# A minibinder against a bacterial HicB-like antitoxin

A phenylalanine, set on a β-strand among acidic residues, is the most distinctive feature of this site on a bacterial HicB-like antitoxin domain-containing protein. Beside the strand runs a helix offering both polar and aliphatic side chains.

Target sequence: MNVCYPAKVSEDPAGGFCVQFIDLDEAFTEGDTFEEALFNAAEVLTLTLEGRLSEDMEVPEPSQGAKGVHYIAPDAKTQGVLLLRAARGDRSLADLARAMETSWPQAKRLEDPRHWPSLKTLDKAARVLGKRLVLSIE

Starting binder, 87 residues: MRLKVTISTDEEEVTREVDESDFKEFIMGNDIIKKYSKLPEDRLSRLIDMMLEKVKTTTTGMAYLSLSRDKDRNGRQTLYIVVEVID

The predicted pose of the binder on its target:
């Protein structure tokens, strides 16, 4: 699963940059420089995904093949939530909790967009779902 | 139209329900905005107008905006405005 969302960055002729996400129409920001705009884009993306996840709203997969966009990642805990939801698929949280030998509330916390799980816990969750956690810093 | 507006930093947060006609005045006059926003007033005003138009058309009935609190080269953001249509 790709956790990087495409955003359009527009330069204002008077200076500065505006950013609009194409899959998450409520998420936008700006910056005085291109670098500031991209930093703010990651921040607002995280906030928006937290909002959608907390309200059990649909979180679309990032569009692919869009032209003239920059791909932005949310923070690491939000990436984890998106990845675990995808890996769990149709399986219930009760099934995940049993496989991890933990309680249902503890399994649910792994998909709480405001919770920072340990790497050990993320690794275990991936393993019991038949997956392997692969990390990169780009 | 009734709007739920949250203005927050990592230090402070306020949430208030306002009528659409009061939306811009509430944000522009808000103590958190005055204390932390580094944007020129005309630029902030334009962004707030965009927020209002966006919240009317988004899939979620919400709009999210992050802003830098500091005008320096770091561009680090710590100021959020979130608006939701509630009727």

The binder's third helix lies across target Phe28 and Glu30, its third strand pairs with the target strand, and its fourth strand faces the target helix. Each variant mutates the best binder so far, called the reference. All structures and outcomes here are computed, and none has been confirmed by experiment.

## The paired strand and the charged helix

The first variant changes leucine 39 to glutamate, leucine 65 to histidine and serine 66 to proline, and should bind far less avidly than the starting design. Position 39 loses touch with target Glu30. His65 gains a hydrogen bond to target Thr29, but Pro66 gives up the serine's bonds to Thr29 and Asn40. The binder shifts, and its Tyr64 no longer pairs with the target backbone. Proline, lacking an amide hydrogen, plausibly disrupts the strand, although its effect is not isolated.

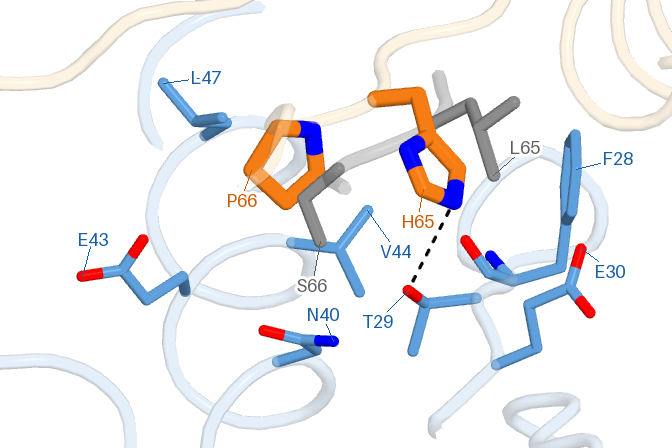
Serine 66 to proline and leucine 65 to histidine near target Phe28, Thr29 and Val44, with old side chains gray, new ones orange and target residues blue. The close-ups each come from a single predicted structure, whose polar contacts are dashed; a bond that most other predictions lack is treated as absent in the text.

Mutating arginine 43 to histidine, tyrosine 64 to phenylalanine and tyrosine 80 to phenylalanine sharply reduces predicted binding. The shorter, largely neutral histidine cannot sustain the arginine's salt bridges to target Glu30 and Asp32. Phe64 keeps the tyrosine's contacts, while Phe80 rests against target Glu43 without hydrogen bonding to it. The lost salt bridges are the likeliest cause.

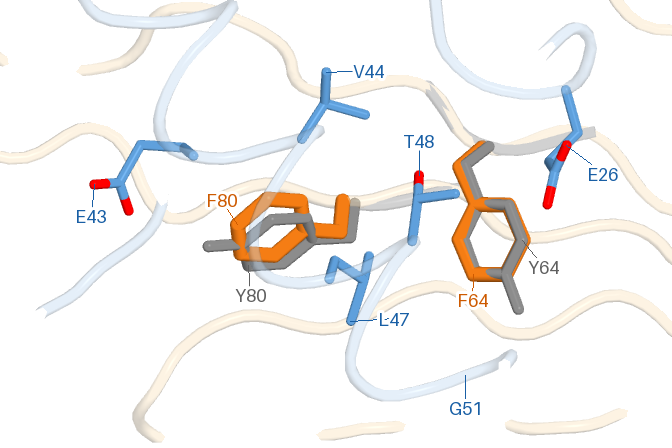
Tyrosines 64 and 80 to phenylalanine, with target Glu26, Glu43, Leu47 and Thr48.

With arginine 46 changed to methionine, the binder appears to underperform the reference. The salt bridge to target Asp12 dwindles to a glancing contact, and binder Thr59 loses a hydrogen bond to target Asp25. Methionine offers length without charge, which this acidic partner seems to need.

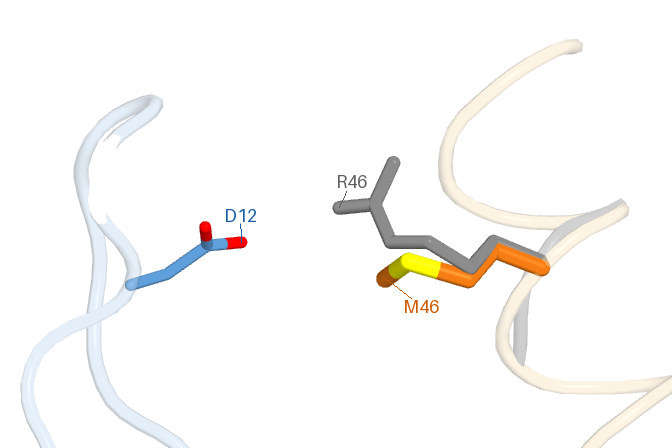
Arginine 46 to methionine beside target Asp12.

## The connecting loop and the fourth strand

The threonine 60 to serine mutant should bind less avidly than the reference. In the loop after the third helix, threonine nestles against target Glu26, Arg52 and Met57, whereas serine only grazes Glu26 and Met57. The missing methyl group probably supplied that fit.

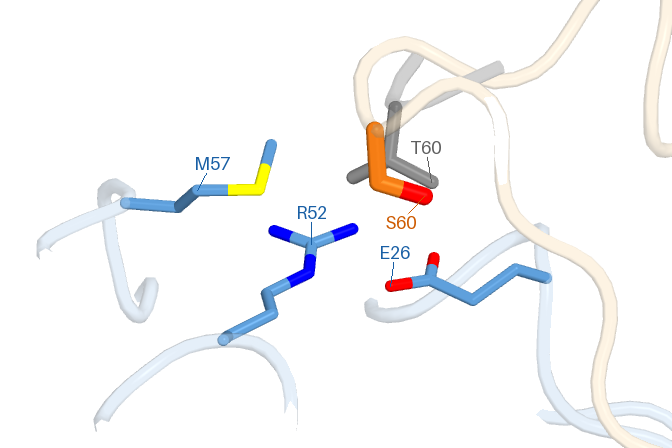
Threonine 60 to serine, with target Glu26, Arg52 and Met57.

Changing tyrosine 80 to isoleucine lowers predicted binding. Isoleucine still meets target Leu47 but loses Glu43, and hydrogen bonds from binder Tyr64 and Ser66 to the target also disappear. A short, branched side chain may fill this space too poorly to steady the neighboring strand.

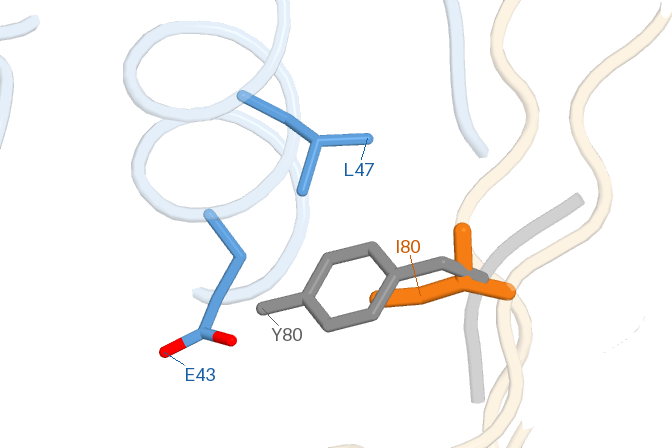
Tyrosine 80 to isoleucine, with target Glu43 and Leu47.

With tyrosine 80 changed to phenylalanine alone, the binder appears to outbind the reference by a wide margin. The ring lies against target Glu43 and Leu47, and although the hydroxyl's bond to Glu43 is gone, binder Thr78 now bonds to that glutamate. The site seems to reward the ring without its polar tip. The earlier triple mutant's decline thus probably came from its other mutations. Phe80 is carried forward.

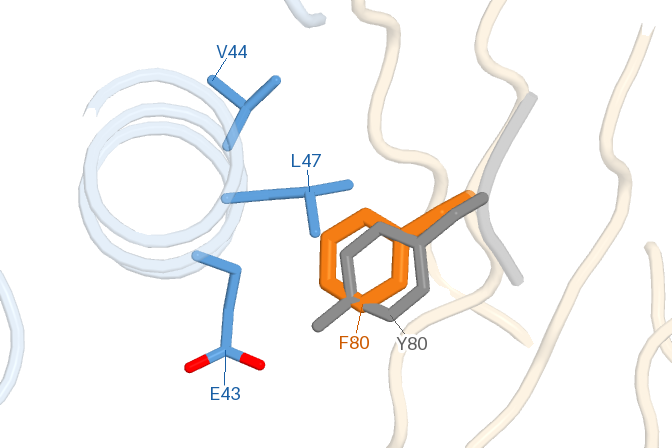
Tyrosine 80 to phenylalanine, with target Glu43, Val44 and Leu47.

A variant combining lysine 54 to isoleucine, threonine 60 to lysine and arginine 76 to valine should bind less avidly than the new reference. Ile54 cannot hydrogen bond to target Gln20, Lys60 brings a positive charge close to target Arg52, and Val76 loses contact with target Phe39. Binder Thr59 also releases target Asp25. Any of these could contribute.

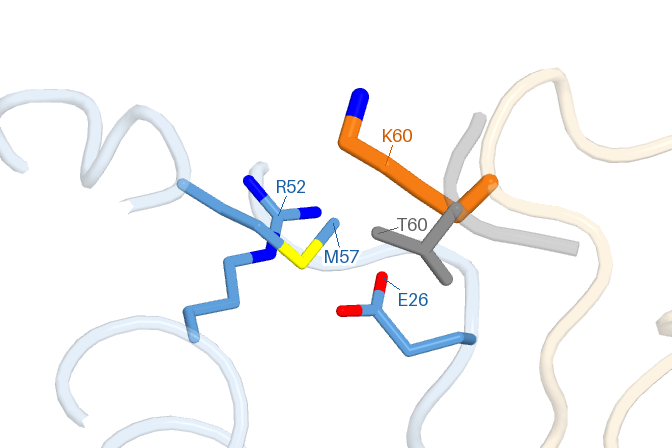
Threonine 60 to lysine, with target Glu26, Arg52 and Met57.

Enlarging phenylalanine 80 to tryptophan reduces modelled binding. The indole keeps contact with target Leu47 but, like isoleucine, loses Glu43. A single six-membered ring apparently fits between these residues better than a larger or a branched group.

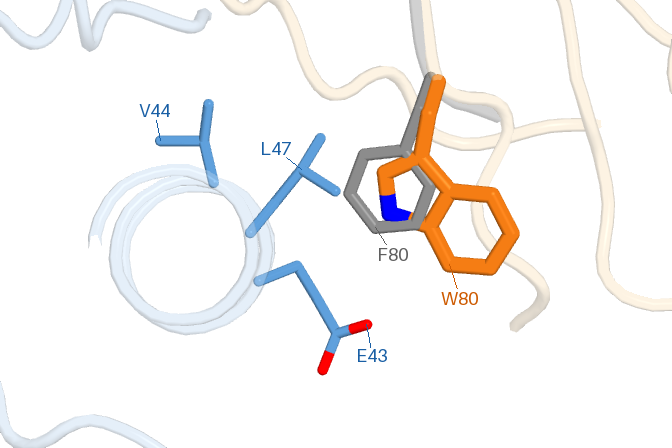
Phenylalanine 80 to tryptophan, with target Glu43, Val44 and Leu47.

## Around target Phe28 and Glu43

With lysine 54 changed to tyrosine, threonine 57 to glycine and leucine 65 to phenylalanine, the binder appears to fall far short of the reference. Tyr54 trades the bond to target Gln20 for broad packing and bonds to the backbone of target Asp25 and Ala27. Positions 57 and 65 keep their partners, but binder Met51 leaves target Phe28 and binder Ser68 loses its bond to target Asn40. Crowding near Phe28 or a glycine-loosened helix may outweigh the new contacts.

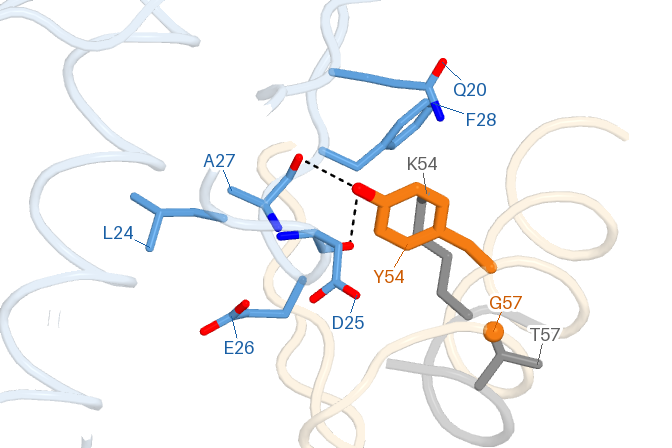
Lysine 54 to tyrosine and threonine 57 to glycine, with target Gln20, Asp25, Glu26 and Phe28.

The threonine 78 to valine mutant should bind more avidly than the reference. Valine preserves the branched shape, which suits a strand, and replaces the hydroxyl with a methyl. It forfeits the hydrogen bond to target Glu43 but stays against that side chain and also reaches target Phe39. As at position 80, nonpolar contact seems worth more than a bond to this glutamate. Val78 joins the reference.

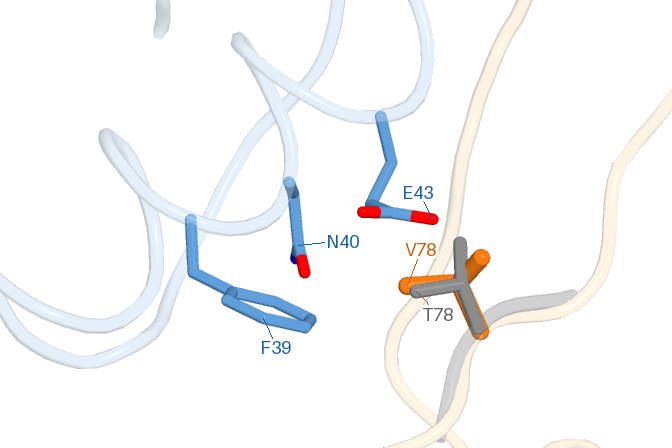
Threonine 78 to valine, with target Phe39, Asn40 and Glu43.

Trimming threonine 58 to serine leaves predicted binding about as it was. Either residue sits against target Asp25 and Glu26, so the methyl group seems dispensable here, unlike at position 60. The reference keeps its threonine.

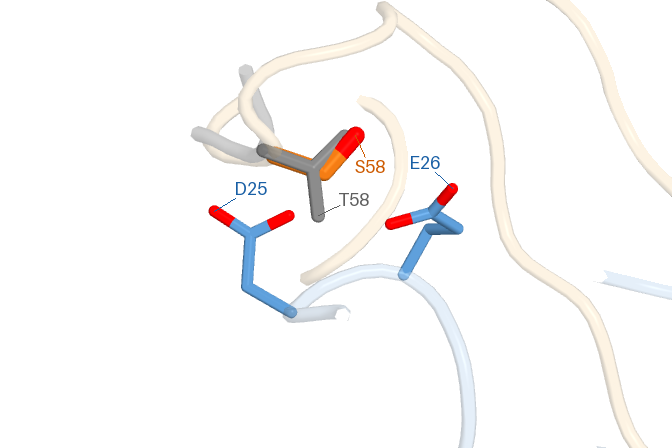
Threonine 58 to serine beside target Asp25 and Glu26.

With leucine 39 changed to proline, methionine 51 to alanine and serine 66 to alanine, the binder appears to outbind the reference. Pro39 and Ala51 retain contact with target Glu30 and Phe28, respectively. Ala66 loses the serine's side-chain bonds but stays against target Val44 and now pairs with the backbone of Phe28. Binder Lys38 gains a salt bridge to target Glu36 and binder Arg43 a bond to the backbone of target Gly15, while binder Thr59 releases target Asp25. Smaller side chains may let the partners settle closer, though no single mutation can be credited. All three are carried forward.

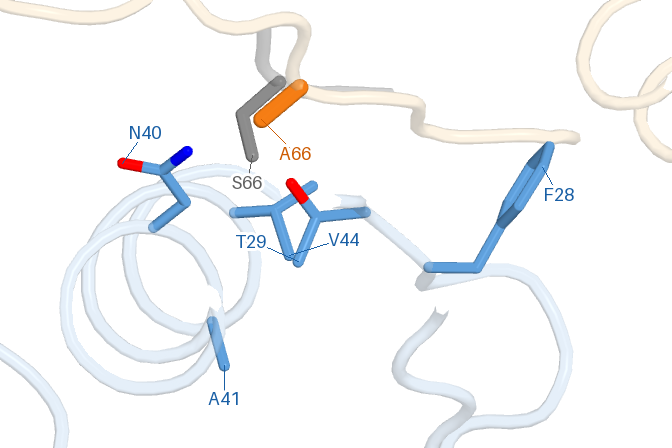
Serine 66 to alanine, with target Phe28, Thr29, Asn40 and Val44.

## Along the third strand

The tyrosine 64 to phenylalanine mutant should bind much as the reference does. Backbone pairing with target Glu26 and Phe28 persists, as does contact with target Leu47 and Thr48, so the hydroxyl seems to add little. Tyrosine is retained. This further implicates His43 in the earlier triple mutant, although the background now differs.

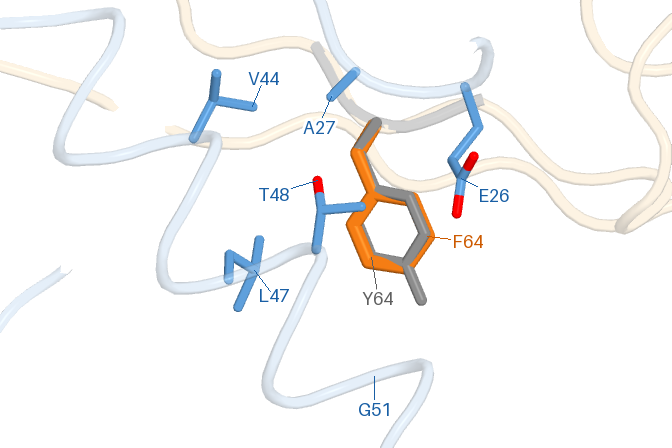
Tyrosine 64 to phenylalanine, with target Glu26, Leu47 and Thr48.

Mutating aspartate 42 to asparagine, threonine 58 to valine and leucine 65 to lysine greatly reduces predicted binding. In the reference, Asp42 only brushes target Ala14, Thr58 adjoins target Asp25 and Glu26, and Leu65 covers target Phe28. The variant cannot be placed reliably on the target, so its contacts are unknown. A charge against the Phe28 ring is one possible cause.

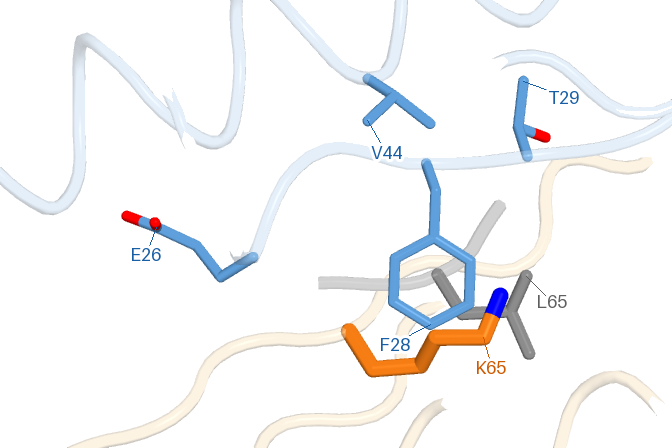
Leucine 65 to lysine, with target Glu26, Phe28, Thr29 and Val44.

With tyrosine 64 changed to asparagine, the binder appears to match the reference, which therefore stands. Asparagine keeps the backbone pairing, still touches target Glu26 and Leu47, and hydrogen bonds to target Thr48. Since even the ring is replaceable, this position probably contributes mainly through its backbone.

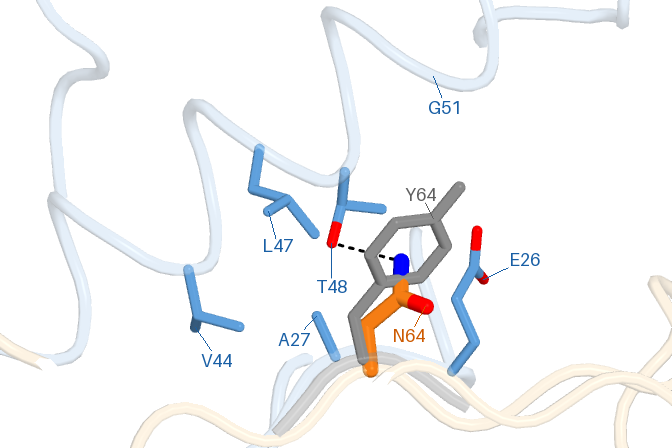
Tyrosine 64 to asparagine, with target Glu26, Leu47 and Thr48.

The leucine 67 to isoleucine mutant should bind about as avidly as the reference and is not adopted. Leucine only skims target Glu30, and isoleucine skims Thr29 as well. Such marginal contact presumably leaves little to gain or lose.

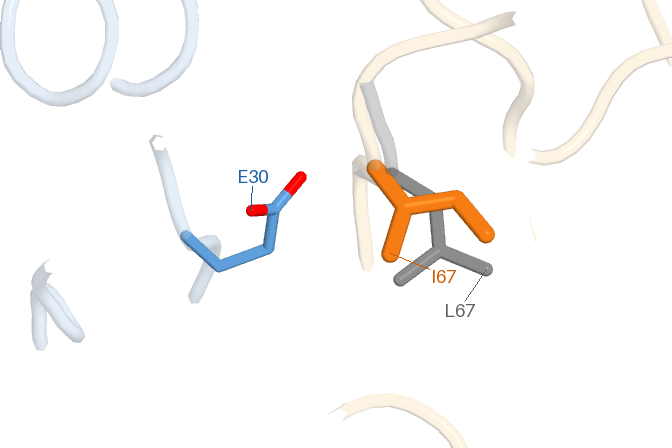
Leucine 67 to isoleucine near target Glu30.

Changing serine 68 to alanine leaves modelled binding essentially unaltered, and serine stays. The side-chain hydrogen bonds to target Glu30 and Asn40 vanish, but the backbone bond to Glu30 remains. Again the main chain seems to matter most.

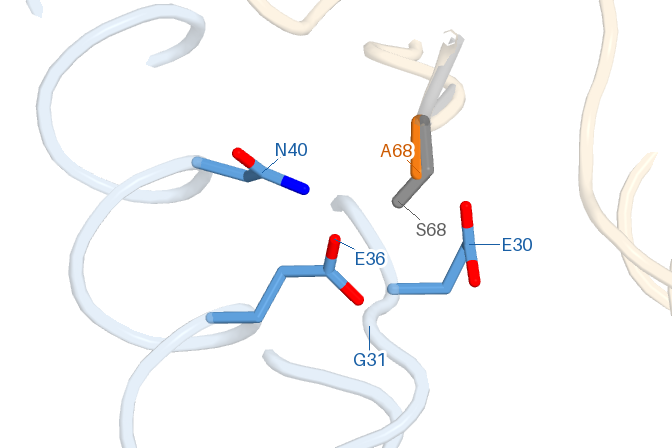
Serine 68 to alanine, with target Glu30, Glu36 and Asn40.

## What the site asks of a binder

The best design carries Pro39, Ala51, Ala66, Val78 and Phe80. Its interface is modelled with confidence, and it is predicted to bind far more strongly than the starting design.

Final sequence: MRLKVTISTDEEEVTREVDESDFKEFIMGNDIIKKYSKPPEDRLSRLIDMALEKVKTTTTGMAYLALSRDKDRNGRQVLFIVVEVID

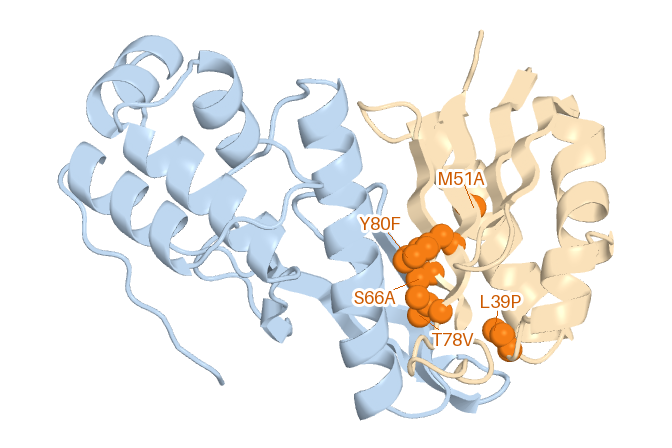
The final complex, with the target pale blue, the binder pale orange and side chains that differ from the start as orange spheres.

The predictions favor a binder whose strand pairs with the target backbone from Glu26 to Glu30. Binder positions 64 and 68 tolerate other side chains while that pairing holds, and alanine is accommodated at 66. The target's Asp12, Glu30 and Asp32 appear to call for arginines at binder positions 43 and 46. Target Phe28 is best covered, among the designs compared, by Leu47, Met50, Ala51 and Leu65, with binder Lys54 reaching target Gln20. Against the target helix, the predictions favor valine at 78 and phenylalanine at 80 over their hydroxyl-bearing counterparts, and near target Met57 they favor threonine at 60.

They disfavor removing the charge at 46, trimming 60 to serine, and placing isoleucine or tryptophan at 80. On the weaker evidence of combined mutations, they also argue against histidine at 43, proline in the paired strand, replacing Lys54 or Leu65, and a positive charge beside target Arg52.